# An antibody Fv against a Caldimicrobium RNA-binding protein

This site on an RNA-binding protein from Caldimicrobium poses a mixed chemical problem. Its strands offer backbone hydrogen bonds, but acidic side chains lie among the hydrophobic ones, beside an aromatic and aliphatic helical patch. A binder has to cover the nonpolar surface while accommodating the neighbouring charges.

Target sequence: MCQAKIWVRVKGEEREVARDITQLEVKGDSLLLKTFFEAPKEIKGRIKEIDFLKGKVIIEADEFPQ

Starting Fv: VH: QVQLQESGPGLVKPSETLSLTCTVSGGSINSVFYDWGWIRQPPGKGLEWIGSISHNGRAYYNPSLKSRVTISVDTSKNQFSLKMNSMTAADTAVYYCARGSLSIDPKGVIELPFFFDYWGQGTLVTVSS VL: QSALTQPPSVSGAPGQRVAISCTGSSANIGATGYVHWYQQLPRTAPKLLIYGNSKRASGVPDRFSGSQSGTSASLVITGLQPEDEADYFCQSIDDSLSAYVFGTGTKVTVL

Here is the predicted structure of the unmutated complex.
């Protein structure tokens, strides 16, 4: 099953913050990340880049999520 | 309505370089939600992905062709291009440009299956002396 | 081997059901879990038919359906019509190659 890896970029630094993401919901300046197995996770930021072959989504944000 | 149109020569001599351009209309090539691909089809045969490029210029290539293929994007002209070196008769094919996309519904929900949703009409390139 | 395997041809009479298999591997269909299908009418460009295994593209009649299981996928056409005579290609991503891969193609003939 193809599942996305979510990375957050803050001032040029990138960190992987989620994987196994099957859906993304864009809500203004936030994203709701959905998996098969867990409750949805919210990240403040905007989608900046998608690597279609590697299934990698880069979100640009002001701070890393906790 | 997004439309893609290939342009370039229909005849290329052996060992020379193919150069094709795809012009995109009805939508911007400068979008994070799409990549832009070249796919070819030899007459009577199947489809072969050549390579794709993102809006920011990051290109990805079929490993079997990588050594002789270059794809570029010009966002100011809303175009992307293919160069393929060292053409042989085996490279005779219809060359298509296509938009690679993901699914987004009206509520803003994005599903990440990656498919080619719009295709150009194709241009036949014959490699012959 | 760089392609997903499809039968070269299938045929049926109008109104019948035909199925087209698409066989991949653990490196592509088995890894990504997604298969897309394209219809190519004679002398035309391919057109998206089914995406995300089973979702029909806009304007595609409900007699077209798709499914995926394990390393394989299937496109089914029920109520076969003369206009369905075309070539059909599946497509996935191969993780080991970092590449889009197409199936070998299936010609559907309406008898």
């Amino acid at each position: 099953m193809c599942q996305a890896k979510i990375w957050v970029r803050v001032k040029g630094e990138e960190r992987e913050v989620a994987r196994d993401i099957t859906q993304l919901e864009v809500k203004g300046d936030s994203l709701l990340l959905k998996t098969f197995f867990e409750a949805p996770k919210e990240i403040k930021g905007r989608i900046k880049e998608i690597d279609f072959l590697k299934g990698k989504v880069i979100i640009e944000a002001d701070e890393f999520p906790q | 309505q997004v439309q893609l149109q290939e342009s370039g020569p229909g005849l290329v001599k052996p060992s020379e370089t193919l150069s094709l351009t795809c012009t995109v209309s009805g939508g911007s090539i400068n979008s994070v939600f799409y990549d832009w691909g070249w796919i070819r089809q030899p007459p009577g045969k199947g489809l072969e992905w050549i390579g794709s490029i993102s809006h920011n210029g990051r290109a990805y290539y079929n490993p079997s062709l990588k050594s002789r293929v270059t794809i570029s994007v010009d966002t100011s002209k809303n175009q992307f291009s293919l160069k393929m070196n060292s053409m042989t008769a085996a490279d005779t094919a219809v060359y298509y440009c296509a938009r690679g996309s993901l699914s987004i519904d009206p509520k803003g929900v994005i599903e990440l299956p990656f498919f080619f949703d719009y295709w150009g009409q194709g241009t036949l390139v014959t490699v012959s002396s | 081997q760089s392609a997903l395997t499809q039968p070269p041809s299938v045929s049926g009479a109008p109104g019948q059901r035909v199925a087209i298999s698409c066989t991949g591997s653990s490196a592509n269909i088995g890894a990504t879990g997604y298969v897309h299908w394209y219809q190519q009418l004679p002398r035309t460009a391919p057109k998206l038919l089914i995406y995300g295994n089973s979702k029909r593209a806009s304007g595609v009649p409900d007699r077209f359906s798709g499914s995926q299981s394990g390393t394989s996928a299937s496109l089914v056409i029920t109520g076969l019509q003369p206009e369905d005579e075309a070539d059909y290609f599946c497509q996935s991503i191969d993780d080991s190659l970092s590449a889009y891969v197409f199936g070998t193609g299936t010609k559907v003939t309406v008898l």

All structures and binding outcomes here are computed, and none has been tested experimentally. Heavy and light chain residues carry H: and L:, target residues have no prefix, and numbering is sequential along each chain. Each mutant is compared with the parent sequence, the best design up to that point.

## CDR-H2 and the surrounding loops

Changing H:Tyr60 to Asp and L:Ser98 to Asn is predicted to improve binding. The tyrosine's hydrogen bond to Asp51 gives way to a close approach of like charges, though contact with Leu53 remains. L:Asn98 rests against Leu53, which serine only grazes, and H:Arg58 gains a hydrogen bond to the Ile50 backbone. These gains may outweigh the repulsion. Both substitutions enter the parent sequence.

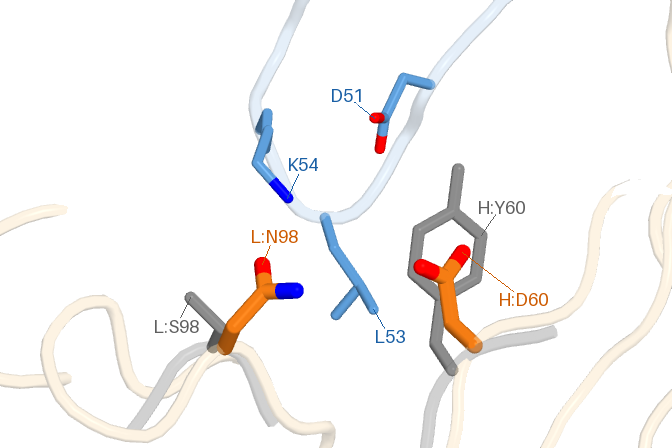
H:Tyr60 to Asp and L:Ser98 to Asn near Asp51, Leu53 and Lys54, with old side chains gray, new ones orange and target residues blue. In every panel, a dashed line is a polar contact in that particular model; a bond that most other predictions lack is treated as absent in the text.

With H:Phe33 to Arg and H:Arg58 to Asn, predicted binding is sharply reduced. The complex cannot be modelled reliably, so the new contacts are unknown. Asparagine cannot replace the salt bridges from H:Arg58 to Glu49 and Asp51, a plausible cause, although a charge also replaces a ring at the fringe of Ile47, Ile50 and Phe52.

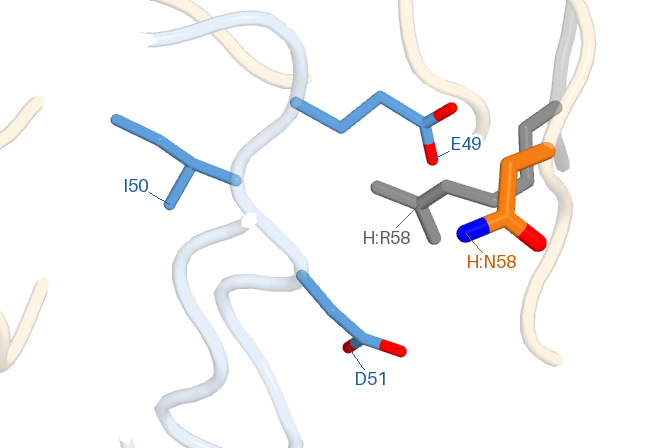
H:Arg58 to Asn, with Glu49, Ile50 and Asp51.

H:Val109 to Leu with L:Tyr100 to Arg is predicted to impair binding. Leucine keeps valine's contact with Gln23 but loses Glu25. Arginine only brushes Leu53, where tyrosine sits firmly, and H:Trp49 also loses Leu53. Poorer cover of this hydrophobic side chain may be the cost.

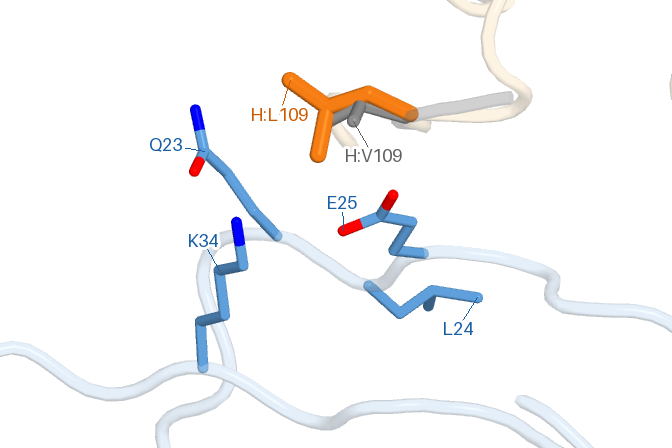
H:Val109 to Leu, with Gln23, Leu24, Glu25 and Lys34.

## CDR-H1 and neighbouring contacts

Predicted binding is reduced by H:Val32 to Gly with L:Asp95 to Pro. Glycine trades side-chain contact with Ile47 and Glu49 for a backbone hydrogen bond to Ile50, while proline loses a marginal contact with Leu53. New polar contacts to Glu49 and Lys54 apparently do not compensate for CDR-H3 losses, where H:Leu112 leaves Ala4 and H:Glu111 stops hydrogen bonding to Gln23.

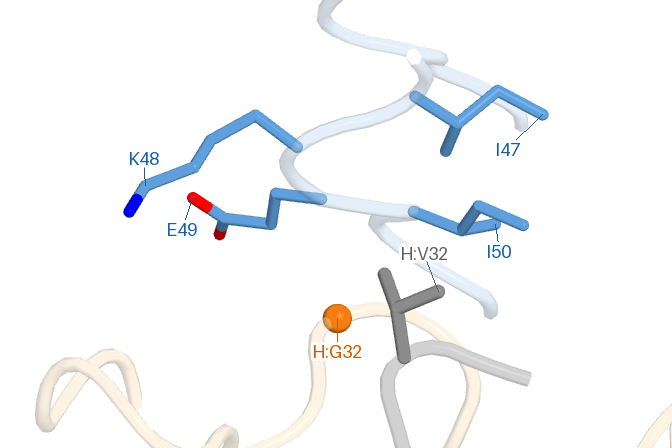
H:Val32 to Gly, with Ile47, Lys48, Glu49 and Ile50.

The single substitution H:Asp35 to Glu is predicted to improve binding. Both side chains lie against Phe52, and H:Val32 loses contact with Glu49. The extra methylene may fit the ring better, but the contacts show no clear reason for the gain. H:Glu35 joins the parent sequence.

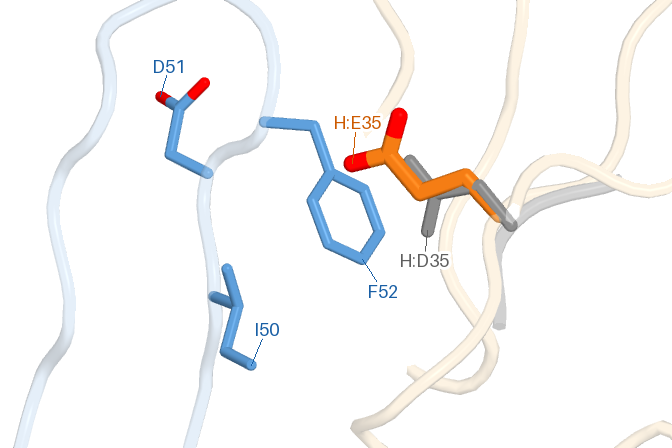
H:Asp35 to Glu, with Ile50, Asp51 and Phe52.

## CDR-H3 and the strand surface

For H:Glu111 to Gln with L:Ala31 to Tyr, predicted binding is reduced. Glutamine still touches Gln23 but lacks the hydrogen bond, perhaps because an amide is a weaker acceptor than a carboxylate. The tyrosine adds only a glancing contact with Met1.

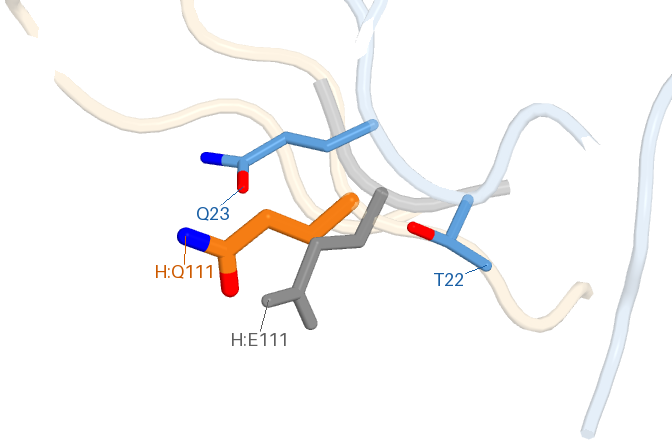
H:Glu111 to Gln, with Thr22 and Gln23.

On its own, H:Leu112 to Val is predicted to impair binding. Leucine reaches Ala4 and Leu24, whereas valine makes no consistent target contact. The shorter, beta-branched side chain seems unable to reach this hydrophobic surface.

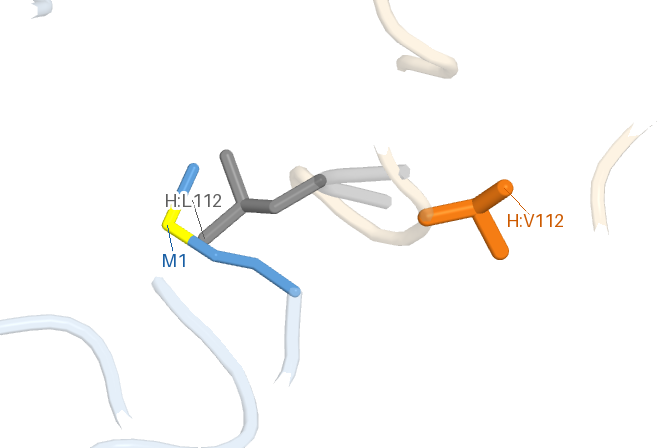
H:Leu112 to Val, with the old binder laid onto the new pose and Met1 drawn.

Combining H:Val32 to Ser with H:Phe114 to Leu is predicted to impair binding severely. Valine's contact with Lys48 becomes a loose approach to the stretch from Ile47 to Ile50. Leucine still meets Phe52, though it cannot offer ring-to-ring interactions, and L:Asn98 loses Leu53. Either smaller side chain could be responsible.

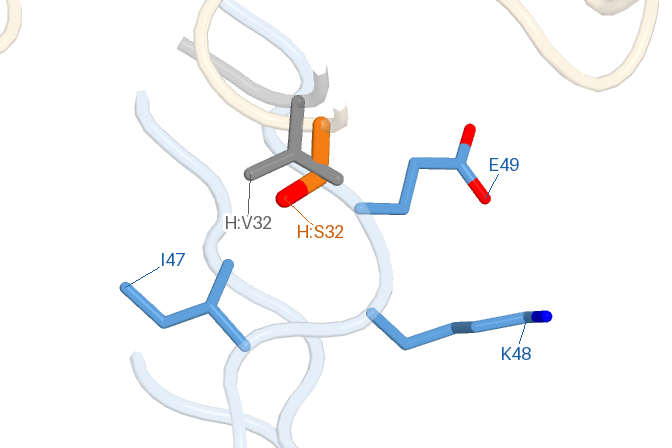
H:Val32 to Ser, with Ile47, Lys48 and Glu49.

## The acidic patch and CDR-H3

H:Asp60 to Tyr with H:Glu111 to Gln reduces predicted binding. Tyrosine removes the like-charge pairing and touches Asp51, but forms no hydrogen bond and loses Leu53. H:Arg58 gives up its Asp51 salt bridge and its bond to the Ile50 backbone. H:Gln111 again fails to hydrogen bond with Gln23, so the cost could lie in either region.

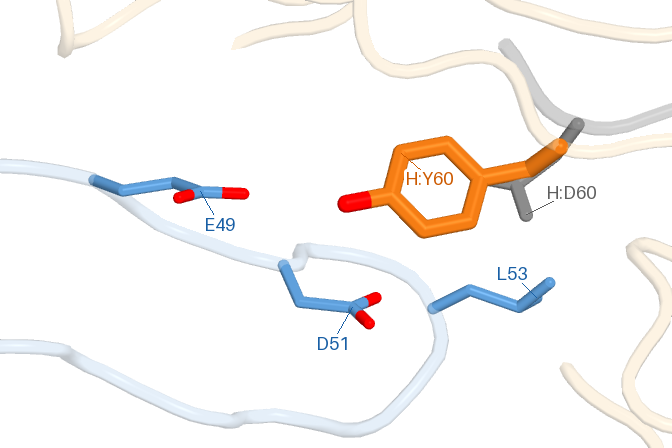
H:Asp60 to Tyr, with Glu49, Asp51 and Leu53.

Predicted binding falls steeply with H:Arg58 to Glu and H:Val109 to Arg. The salt bridges to Glu49 and Asp51 disappear, leaving glutamate close to Glu49. H:Arg109 keeps contact with Gln23 and Glu25 but approaches Lys34. Each substitution thus brings like charges together, which probably contributes to the loss.

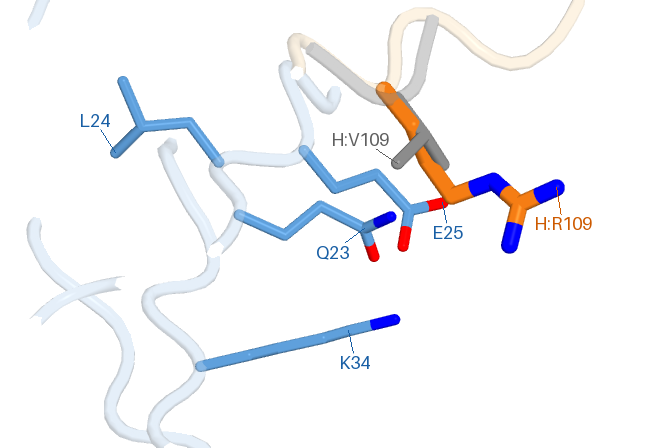
H:Val109 to Arg, with Gln23, Leu24, Glu25 and Lys34.

Pairing H:Asp60 to Tyr with H:Pro113 to Ile is predicted to improve binding. This time tyrosine hydrogen bonds to Asp51 and lies across Leu53 and Lys54. Neither residue at H:113 touches the target consistently, yet H:Leu112 gains a backbone hydrogen bond with Thr22, possibly because removing proline frees the loop. H:Phe114 reaches Ile50 and H:Glu35 bonds to the Phe52 backbone, while H:Glu111 loses its bond to Gln23. The credit cannot be divided, and both substitutions pass into the parent sequence.

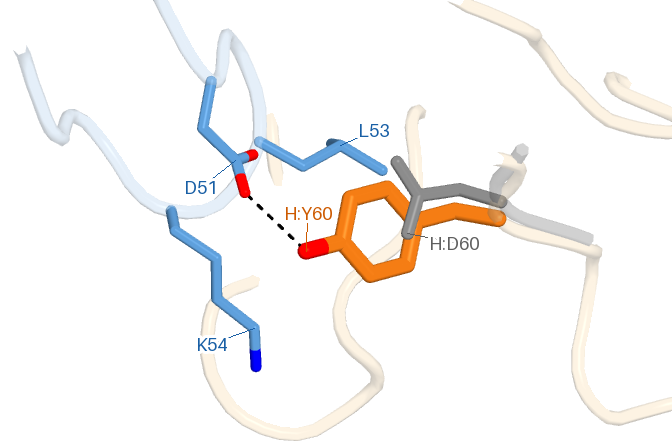
H:Asp60 to Tyr, with Asp51, Leu53 and Lys54.

## The hydrophobic surface around Leu24 and Phe52

H:Glu35 to Gln with H:Ile110 to Leu is predicted to impair binding. Glutamine removes a like charge near Asp51, but its hydrogen bond goes to the Ile50 backbone instead of Phe52, and H:Arg58 loses its own bond to Ile50. Leucine keeps the backbone bond with Leu24 and adds side-chain contact. The rearranged polar network may cost more than the neutralisation saves.

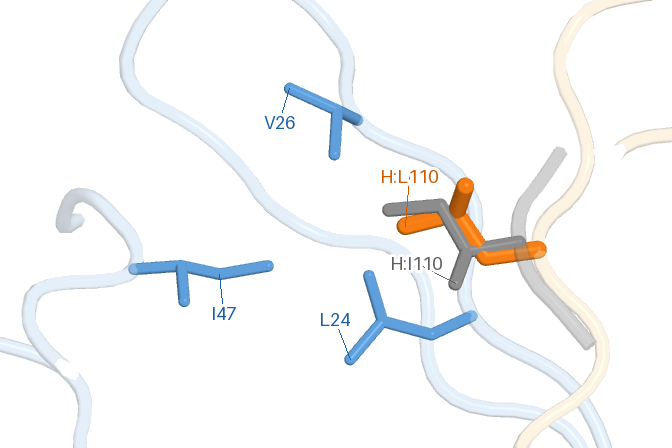
H:Ile110 to Leu, with Leu24, Val26 and Ile47.

With H:Leu112 to Pro and L:Ala99 to Val, predicted binding is reduced. Leucine contacts Ala4, Ile21, Leu24 and Val57. Proline keeps Ala4 but otherwise shifts to Cys2, Gln3 and Thr22, and the backbone bond with Thr22 is lost. Valine, like alanine, only skims Leu53. As in the earlier mutant at H:112, lost hydrophobic reach is a likely explanation.

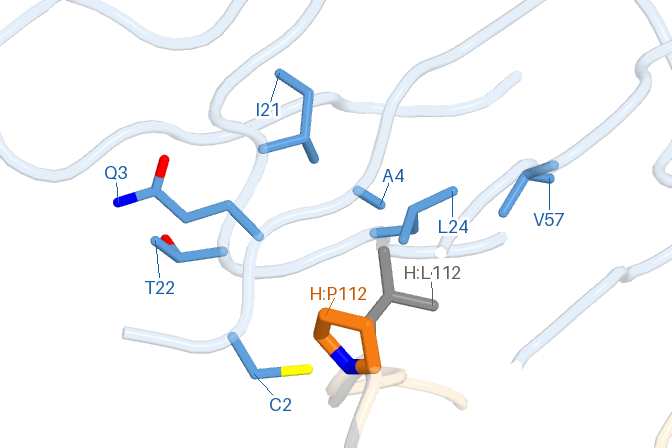
H:Leu112 to Pro, with Cys2, Gln3, Ala4, Ile21, Thr22, Leu24 and Val57.

H:Phe114 to Trp leaves predicted binding essentially unchanged. The indole stays against Phe52, hydrogen bonds to its backbone and reaches Gly55. However, it gives up Ile50, and H:Leu102 loses Phe52. Gains and losses appear to cancel, and the parent sequence keeps phenylalanine.

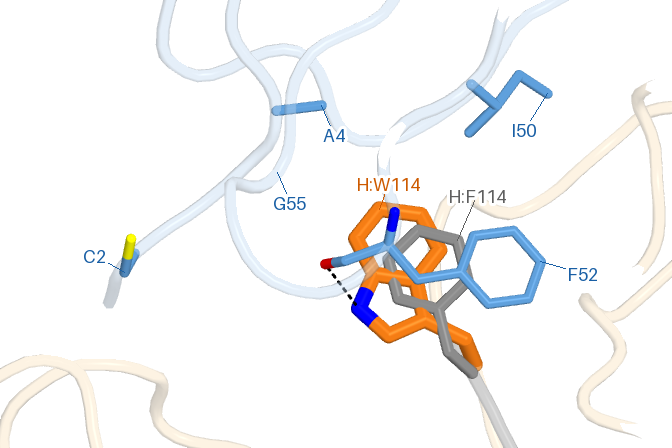
H:Phe114 to Trp, with Cys2, Ala4, Ile50, Phe52 and Gly55.

A large drop in predicted binding follows H:Leu102 to Arg with H:Ile110 to Val. Arginine retains Phe52 but loses Ile50, placing a charge by a nonpolar surface that likely suits leucine better. Valine preserves the backbone bond with Leu24. Nearby, H:Glu35 and H:Arg58 lose their hydrogen bonds to the target backbone.

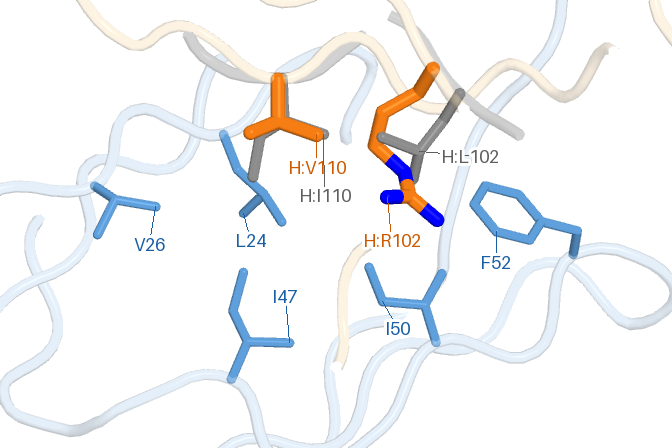
H:Ile110 to Val and H:Leu102 to Arg, with Leu24, Val26, Ile47, Ile50 and Phe52.

H:Ser101 to Trp with H:Ile110 to Leu is predicted to impair binding greatly. Serine lies at the edge of Phe52, while tryptophan finds no stable target contact. Leucine again adds contact with Leu24, but H:Phe33 leaves Ile50 and H:Glu35 loses its bond to Phe52. The bulky ring may disturb neighbouring loops, though its effect is not isolated.

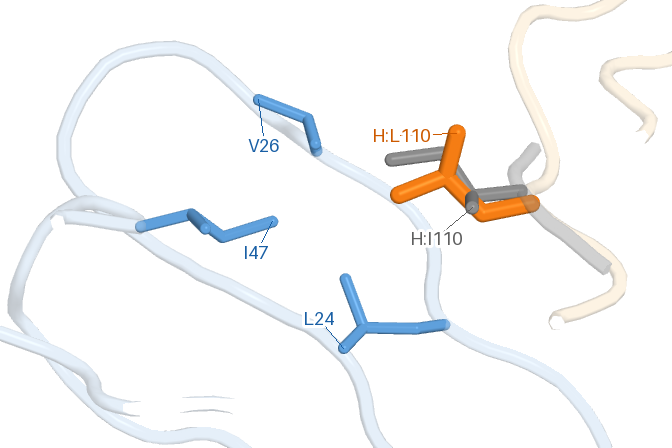
H:Ile110 to Leu, with Leu24, Val26 and Ile47.

## What the target favors

The best design carries H:Asp35 to Glu, H:Pro113 to Ile and L:Ser98 to Asn, with H:Tyr60 restored. Its interface is modelled with confidence, and predicted binding is much improved over the start.

Final Fv: VH: QVQLQESGPGLVKPSETLSLTCTVSGGSINSVFYEWGWIRQPPGKGLEWIGSISHNGRAYYNPSLKSRVTISVDTSKNQFSLKMNSMTAADTAVYYCARGSLSIDPKGVIELIFFFDYWGQGTLVTVSS VL: QSALTQPPSVSGAPGQRVAISCTGSSANIGATGYVHWYQQLPRTAPKLLIYGNSKRASGVPDRFSGSQSGTSASLVITGLQPEDEADYFCQSIDDSLNAYVFGTGTKVTVL

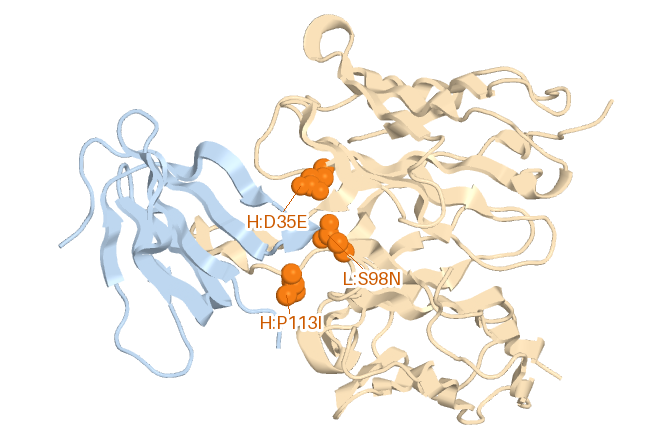
The whole final complex, with the target pale blue, the binder pale orange and side chains that differ from the start as orange spheres.

The predictions favor a CDR-H3 that pairs through its backbone with Thr22, Leu24 and Val26, using H:Leu112, H:Ile110 and H:Gly108. Leucine at H:112 also supplies the reach to Ala4, Ile21, Leu24 and Val57. Ile50 and Phe52 suit nonpolar cover from H:Leu102 and an aromatic residue at H:114, with glutamate preferred to aspartate at H:35. Leu53 is enclosed by H:Trp49, H:Tyr60, L:Ile93, L:Asn98 and L:Tyr100. Glu49 and Asp51 favor arginine at H:58, supported in the best design by the H:Tyr60 hydrogen bond to Asp51.

The clearest substitution to avoid is shortening H:Leu112. Evidence from paired substitutions also argues against removing the positive charge at H:58, placing arginine at H:102, H:109 or L:100, shrinking H:Val32, adding bulk at H:101, and replacing H:Ile110 or H:Glu111. A nearby like charge need not be decisive, since H:Glu35 sits close to Asp51 in the design with the best predicted binding.